# Designing an antibody against an HMA domain-containing protein

Target, an HMA domain-containing protein from the Microgenomates group: MIKKTYKIKGMHCSSCPMLIEGELEDIGVKSRANYQKQIVEVEIEDERVTDEDIRQAVKRAGYEVEI

Starting antibody Fv, with heavy (HC) and light (LC) chains each numbered sequentially: VH: EVQLVESGGGLVQPGGSLRLSCAASGYSISSFVMNWVRQAPGKGLEWVGMIEAENGKPRYNQKFKDRFTISVDKSKNTLYLQMNSLRAEDTAVYYCARLDGEDDGYALAYWGQGTLVTVSS VL: DIQMTQSPSSLSASVGDRVTITCRASKTIDDDLAWYQQKPGKAPKLLIYSADTLESGVPSRFSGSGSGTDFTLTISSLQPEDFATYYCQQIYSTRFTFGQGTKVEIK

Predicted structure:
């Protein structure tokens, strides 16, 4: 299990973290997005999941990972 | 005062289509994730899907993914549920609900009164 | 998907009784659980969020407890207006699921 934190650009509403968490859940990634901190914390069990997979899931939710 | 009012329910034949509306007042729907939840007569609650109204990105219960579409019209402060290829098992009261919470304590805090959809030949 | 199982499915009780309803999740959901009350012909009403936190305006006779997989809603002294169906809901997964409901009837 790998734990990472990504900085998120553009969360505009207090319940918007659910959309990010949903897209990550769809690719098998457990996560907790935080509106106040503009971050998402992830737990990756499948080593095949890459940073790019995470970035694309966040993008599908309508937001962006800051590098 | 937050209020949610569903409309557009009615009797429809199997295979038909129906669009439900949820008019929100007392807040901007762009500030919250909105949900549809349904309840078949005499049965429990079933989550249909959600949408982030500012960016228009929906998420669905996979059971409905190809037949139901959630959308918003921000200028009317209104949430929609487009239902296609309706079946008898889609007969239910349909509620819209607002997801409240900030980083913790999420719950469906505000509900409309529901609109009844009856699918019957 | 996370299955939520309520117990009992129904119960009969008298005004003044202490009522306990349980909700079990098929996997840990931490404290991401809400309780709702629904009266016939009405929308659900939020009672409790975060497993144990009372929603504003909800009478103090309602309380929630539990974490992980086992949760309890308690009504300390049942009132006539409390005869309703109660639902738990997990919010841990973004694929929200509800318990099947517990109907509380007057004896």
């Amino acid at each position: 299990m790998i734990k990472k934190t990504y900085k998120i650009k553009g969360m505009h509403c207090s319940s918007c973290p659910m959309l990010i968490e949903g897209e990550l859940e769809d690719i098998g990634v457990k996560s907790r997005a935080n509106y106040q901190k503009q971050i998402v914390e992830v737990e990756i069990e499948d080593e095949r999941v890459t940073d790019e997979d995470i970035r694309q899931a966040v993008k599908r939710a309508g937001y962006e990972v800051e590098i | 005062e937050v209020q949610l009012v569903e409309s557009g329910g009615g009797l429809v034949q199997p295979g038909g289509s129906l669009r439900l509306s949820c008019a929100a007042s007392g807040y901007s729907i762009s500030s919250f994730v909105m949900n549809w939840v349904r309840q078949a007569p005499g049965k429990g609650l079933e989550w249909v899907g959600m949408i982030e109204a500012e960016n228009g990105k929906p998420r669905y219960n996979q059971k409905f993914k190809d037949r139901f579409t959630i959308s918003v019209d921000k200028s009317k402060n209104t949430l929609y549920l487009q239902m296609n290829s309706l079946r008898a098992e889609d007969t239910a009261v349909y509620y819209c609900a607002r997801l409240d919470g900030e980083d913790d304590g999420y719950a469906l805090a505000y509900w409309g009164q529901g609109t009844l959809v009856t699918v019957s030949s | 998907d996370i299955q939520m199982t309520q117990s009992p499915s129904s119960l009969s009780a008298s005004v003044g009784d202490r009522v306990t309803i349980t909700c079990r999740a098929s996997k840990t959901i931490d404290d991401d659980l809400a309780w709702y009350q629904q009266k016939p012909g009405k929308a659900p009403k939020l009672l409790i969020y975060s497993a144990d936190t009372l929603e504003s305006g909800v009478p103090s006779r309602f309380s929630g407890s539990g974490s992980g997989t086992d949760f309890t809603l308690t009504i300390s002294s049942l009132q006539p207006e409390d005869f309703a169906t109660y639902y738990c809901q997990q919010i841990y997964s973004t694929r929200f699921t509800f318990g099947q409901g517990t109907k509380v009837e007057i004896k």

All structures and binding effects here are computed, not measured.

## Trial 1: LC Ile91→Trp

Problem: How does a larger CDR-L3 residue compare with the starting design?

Solution: Computed binding is essentially unchanged, so the start remains the incumbent. Both side chains only graze target Met18, and tryptophan also brushes Arg32, apparently adding little useful packing.

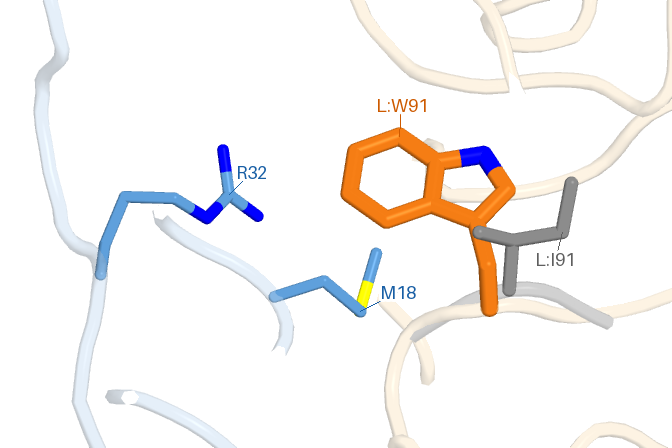
LC Ile91→Trp beside target Met18 and Arg32, with the old side chain gray, the new orange and target residues blue. Throughout, dashed lines are the polar contacts of just the one model drawn; some don't hold up in repeat predictions, and the text doesn't count them.

## Trial 2: HC Ser31→Asp, Asp103→Gly, Asp104→Tyr; LC Ile91→Trp

Problem: What happens when mutations in CDR-H1 and CDR-H3 accompany that tryptophan?

Solution: The set is predicted to stabilize the complex and becomes the incumbent. HC Asp104 hardly reached the target, whereas tyrosine lies against target Arg32, Ala33, Asn34 and Glu41, hydrogen-bonding to Glu41. HC Gly103 gives up packing but bonds to target Gln36 through its backbone, while HC Asp31 stays peripheral. An aromatic ring covering the target's strands is a plausible, though not isolated, source of the gain.

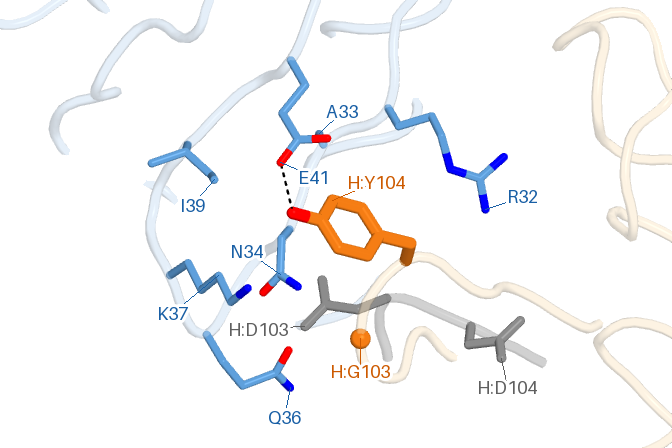
HC Asp103→Gly and Asp104→Tyr near target Arg32, Asn34, Gln36 and Glu41.

## Trial 3: HC Phe32→Leu, Gly103→Asn, Tyr106→Lys; LC Thr94→His

Problem: How do these mutations across CDR-H1, CDR-H3 and CDR-L3 fare?

Solution: They rank far worse than the incumbent. HC Lys106 forms a salt bridge with target Glu21 but loses tyrosine's packing on Ser15. HC Leu32 and Asn103 make no lasting contact, and HC Val33 and Leu99 lose their backbone bonds to target Ser15. LC His94 adds a hydrogen bond to target Glu21, apparently too little compensation.

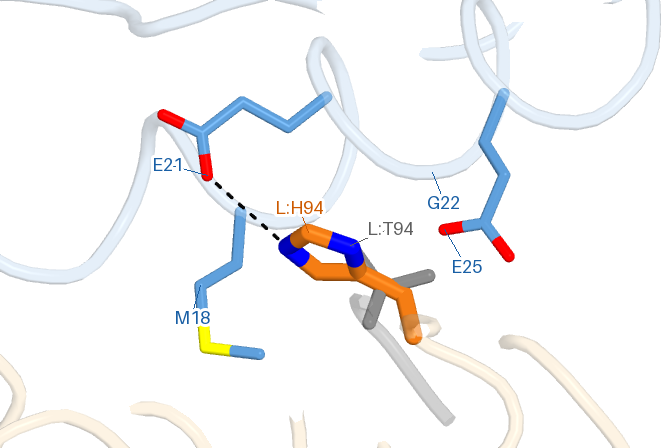
LC Thr94→His near target Met18, Glu21, Gly22 and Glu25.

## Trial 4: HC Arg59→Pro, Gly101→Pro; LC Thr94→Ser

Problem: What follows from prolines in CDR-H2 and CDR-H3, plus a smaller CDR-L3 residue?

Solution: Computed binding drops sharply, and the incumbent stays. HC Pro59 forfeits arginine's salt bridges to target Glu23 and Asp26. HC Pro101, lacking an amide hydrogen, loses the backbone bond to target Ser14. LC Ser94 packs less extensively than threonine, and the antibody shifts on the target.

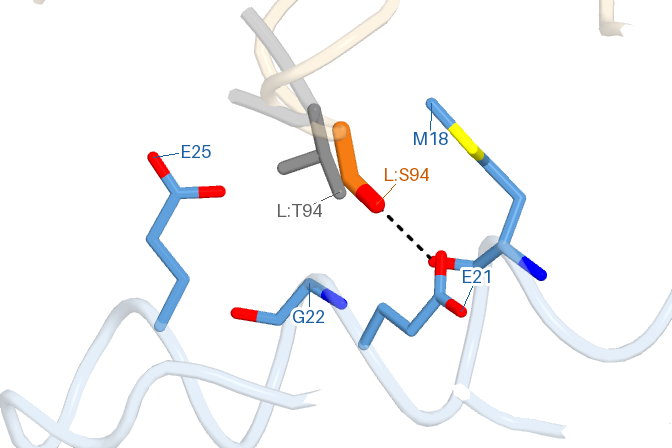
LC Thr94→Ser near target Met18, Glu21, Gly22 and Glu25.

## Trial 5: HC Gly103→Tyr

Problem: What does another tyrosine in CDR-H3 do?

Solution: The calculation disfavors it, so glycine stays. The new ring contacts target Arg32, Asn34 and Glu41, while HC Tyr104 loses its packing on target Arg32, Ala33 and Asn34. The two tyrosines seem to compete for one surface.

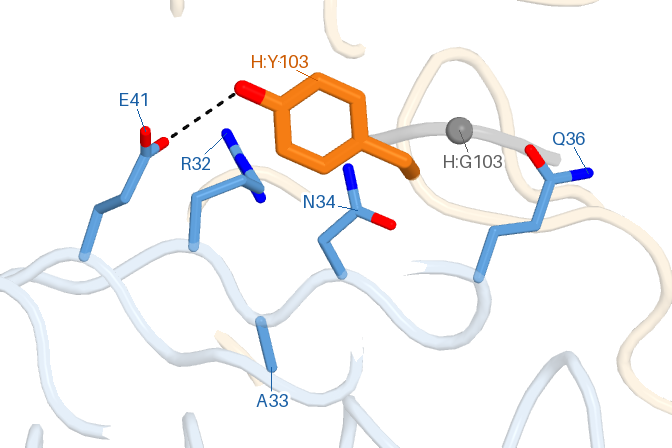
HC Gly103→Tyr near target Arg32, Asn34 and Glu41.

## Trial 6: HC Glu52→Asp, Gly101→Ala; LC Asp30→Glu

Problem: What comes of small size changes in CDR-H2, CDR-H3 and CDR-L1?

Solution: They are predicted to boost binding and form the new incumbent. The shorter HC Asp52 keeps a hydrogen bond to target Tyr63 and adds one to His12. HC Ala101 trades its backbone bond to target Ser14 for packing on Ser15. The longer LC Glu30 reaches target Arg32, making a salt bridge. Any of these could contribute.

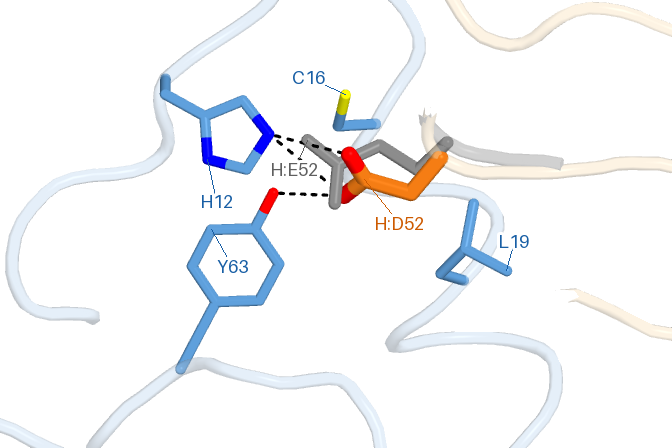
HC Glu52→Asp near target His12, Cys16, Leu19 and Tyr63.

## Trial 7: HC Tyr104→Asn, Tyr106→Asn; LC Asp32→Tyr, Ser93→Ala

Problem: How do two CDR-H3 asparagines fare alongside CDR-L1 and CDR-L3 mutations?

Solution: The combination ranks worse and is dropped. HC Asn104 disengages, and HC Asn106 offers only a hydrogen bond to target Ser15, so both rings' packing disappears. LC Tyr32 replaces a salt bridge to target Arg32 with packing and a hydrogen bond. LC Ala93 lacks the hydroxyl that bonded to target Glu25.

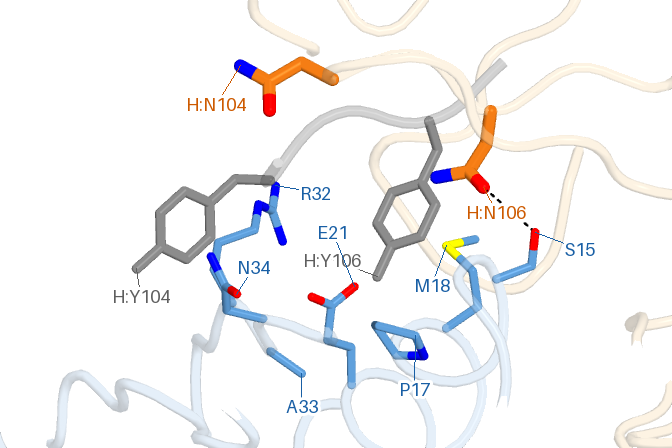
HC Tyr104→Asn and Tyr106→Asn near target Ser15, Met18, Glu21 and Arg32.

## Trial 8: HC Ser30→Asp, Val33→Gly, Arg59→Lys, Tyr104→Leu

Problem: What results from mutating all three HC loops this way?

Solution: The complex is predicted to be strongly destabilized, leaving the incumbent in place. HC Gly33 loses valine's packing on target Ser15, Cys16 and Leu19. HC Lys59 retains the salt bridge to target Asp26 but not Glu23, perhaps because it lacks arginine's broad guanidinium group. HC Leu104 makes no stable contact, and HC Asp30 remains marginal.

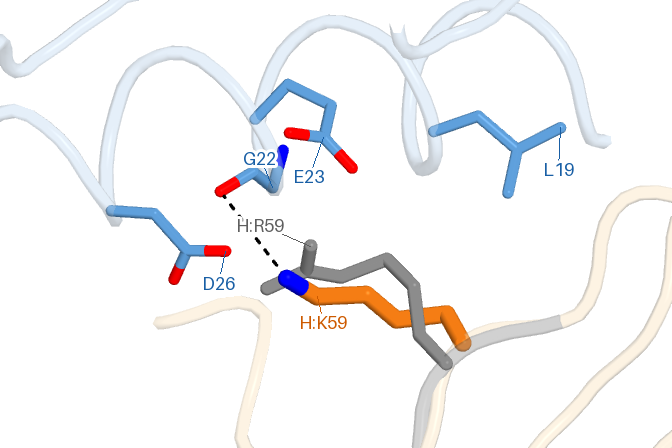
HC Arg59→Lys near target Leu19, Gly22, Glu23 and Asp26.

## Trial 9: HC Asp52→Gln, Lys57→Gln, Ala101→Gly, Tyr104→Asp

Problem: How do two CDR-H2 glutamines and two CDR-H3 reversions compare?

Solution: Computed binding goes down, and the incumbent holds. HC Gln52 bonds to target His12 but no longer to Tyr63. HC Gln57 loses lysine's packing along target Arg60, Ala61 and Gly62. HC Gly101 and Asp104 merely skim surfaces their predecessors covered, so the cost may be shared.

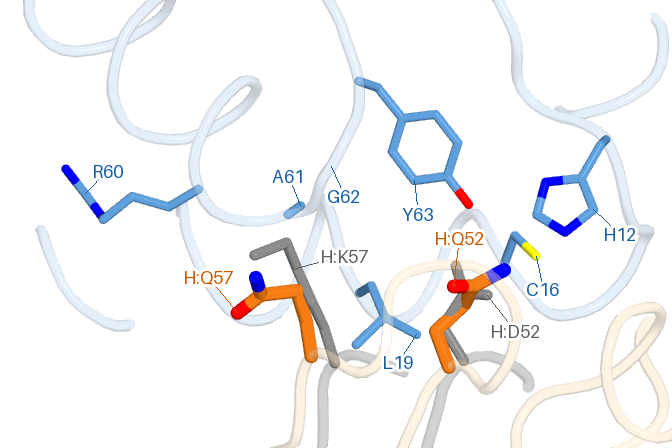
HC Asp52→Gln and Lys57→Gln near target His12, Arg60 and Tyr63.

## Trial 10: HC Ala53→Pro

Problem: What does proline do at this CDR-H2 position?

Solution: It is favored by the calculation and joins the incumbent. Alanine had no consistent contact, and proline only brushes target Cys13 and Cys16, but HC Lys57 gains a hydrogen bond to the backbone of target Arg60. Proline's restricted backbone may hold the loop in a suitable shape.

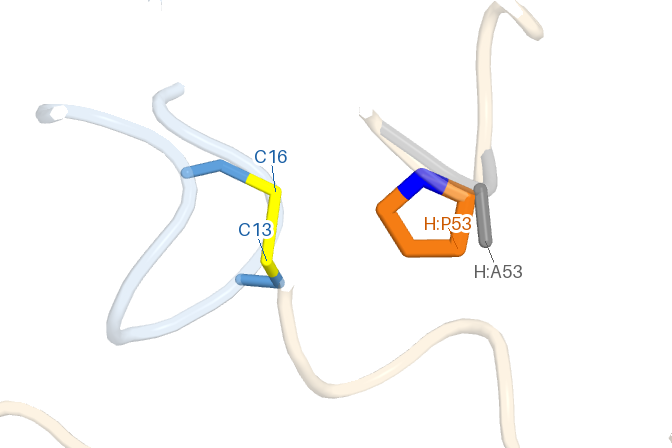
HC Ala53→Pro near target Cys13 and Cys16.

## Trial 11: HC Phe32→Ile, Leu99→Phe, Tyr106→Ser

Problem: What is the effect of relocating aromatic rings in CDR-H1 and CDR-H3?

Solution: The design ranks much worse and is discarded. HC Phe99 loses leucine's packing on target Met18 and its backbone bond to Ser15. HC Ser106 scarcely reaches target Met18 and loses Glu21, while HC Ile32 stays peripheral. Poorer coverage of this helix probably explains the decline.

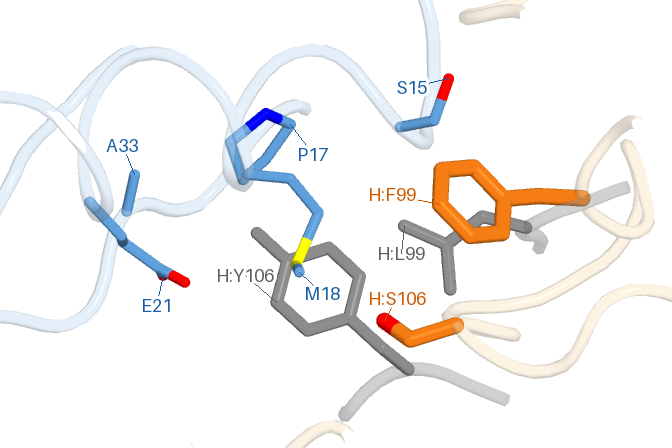
HC Leu99→Phe and Tyr106→Ser near target Ser15, Met18 and Glu21.

## Trial 12: HC Glu54→Gly, Glu102→Asp, Ala109→Gly

Problem: How do smaller side chains in CDR-H2 and CDR-H3 fare?

Solution: Computed binding barely moves, so the incumbent stays. HC positions 102 and 109 have no persistent target contact before or after. HC Gly54 gives up glutamate's packing on target His12.

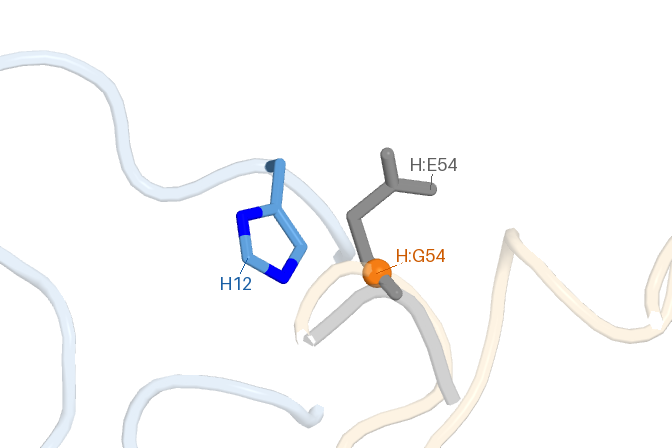
HC Glu54→Gly, one of this trial's mutations, beside target His12.

## Trial 13: HC Glu54→Gly

Problem: What does this CDR-H2 mutation do alone?

Solution: It ranks about level and is not kept. Packing on target His12 fades, while HC Asp52 gains packing on target Cys16. The glutamate side chain appears dispensable.

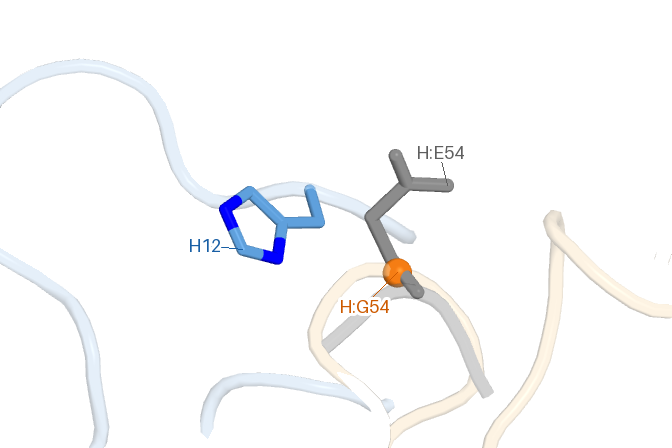
HC Glu54→Gly beside target His12.

## Trial 14: HC Ser30→Ala, Phe32→Pro, Glu54→Asp; LC Phe96→Trp

Problem: What follows from these CDR-H1, CDR-H2 and CDR-L3 mutations?

Solution: They are predicted to diminish binding greatly and are dropped. Direct contacts explain little: HC Ala30 and Pro32 remain marginal, HC Asp54 still meets target His12, and LC Trp96 still meets target Met18. Elsewhere, HC Leu99 loses its bond to target Ser15 and HC Lys57 its bond to target Arg60. The proline may distort CDR-H1, but it is not tested alone.

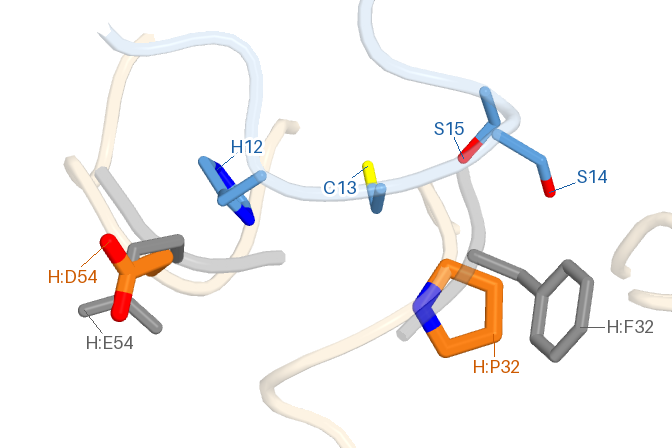
HC Phe32→Pro and Glu54→Asp near target His12, Cys13, Ser14 and Ser15.

## Trial 15: LC Phe96→Leu

Problem: How does an aliphatic side chain compare at this CDR-L3 position?

Solution: Predicted binding is about the same, and phenylalanine stays. Leucine also rests against target Met18, suggesting that this hydrophobic contact needs no ring.

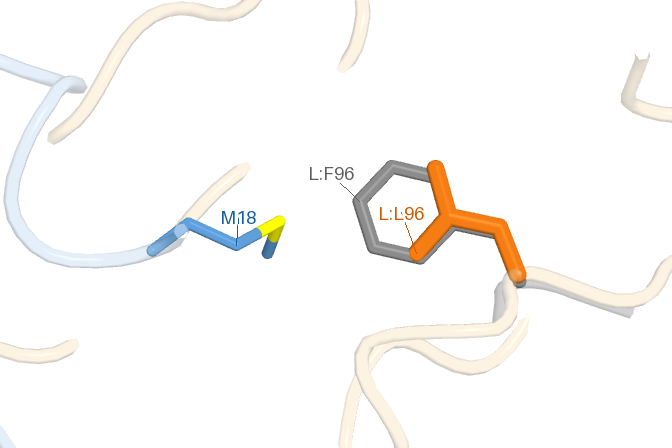
LC Phe96→Leu beside target Met18.

## Trial 16: HC Asp52→Tyr

Problem: What does an aromatic residue do at this CDR-H2 position?

Solution: The calculation strongly disfavors it, so aspartate stays. Tyrosine adds packing on target Cys16 and Tyr63 but loses the hydrogen bond to His12. HC Val33 and Met50 lose contact with target Leu19, and HC Arg59 loses its salt bridge to target Glu23. The bulky ring probably displaces its neighbors.

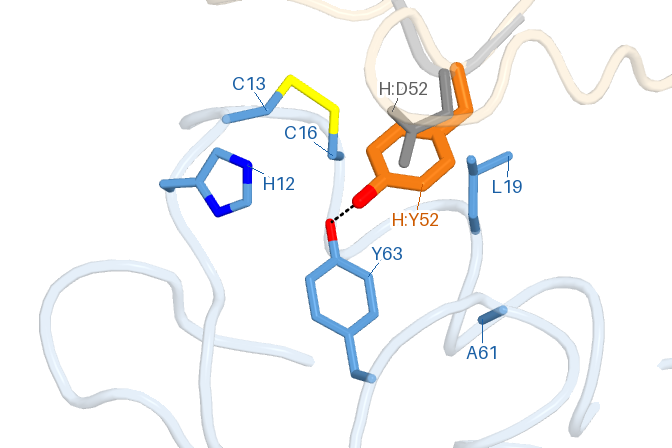
HC Asp52→Tyr near target His12, Cys16, Leu19 and Tyr63.

## What this target wants

The best design combines the mutations of trials 2, 6 and 10 and ranks far better than the start: VH: EVQLVESGGGLVQPGGSLRLSCAASGYSISDFVMNWVRQAPGKGLEWVGMIDPENGKPRYNQKFKDRFTISVDKSKNTLYLQMNSLRAEDTAVYYCARLDAEGYGYALAYWGQGTLVTVSS VL: DIQMTQSPSSLSASVGDRVTITCRASKTIEDDLAWYQQKPGKAPKLLIYSADTLESGVPSRFSGSGSGTDFTLTISSLQPEDFATYYCQQWYSTRFTFGQGTKVEIK

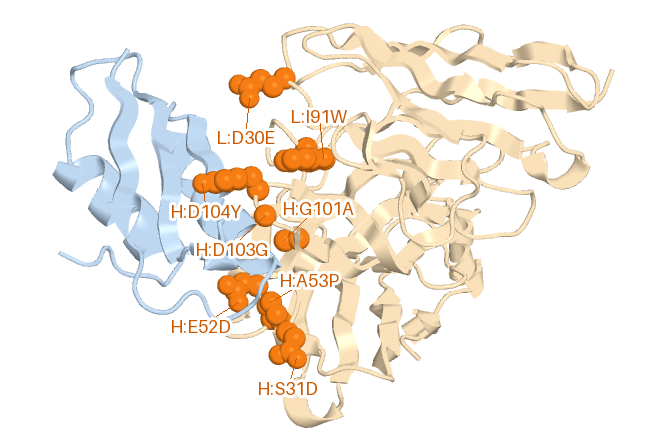
The final complex, with the target pale blue, the antibody pale orange and mutated side chains as orange spheres.

The predictions favor hydrophobic and aromatic cover for the target helix bearing Ser15, Met18 and Leu19, supplied by HC Val33, Met50, Leu99 and Tyr106 and by LC Phe96, where leucine also serves. On the target's strands they favor HC Tyr104, with a small neighbor at HC 103.

Around this core, the favored design matches charges and hydrogen bonds. HC Arg59 meets target Glu23 and Asp26; LC Ser93, Thr94 and Arg95 meet target Glu25; and LC Glu30 and Asp32 meet target Arg32. In CDR-H2, a short HC Asp52 links target His12 and Tyr63, with HC Pro53 beside it.

The calculations argue against tyrosine at HC 52 or 103. Judging from combined mutations, they also argue against replacing HC Phe32, Arg59, Tyr104 or Tyr106, or disturbing the backbone bonds to target Ser15.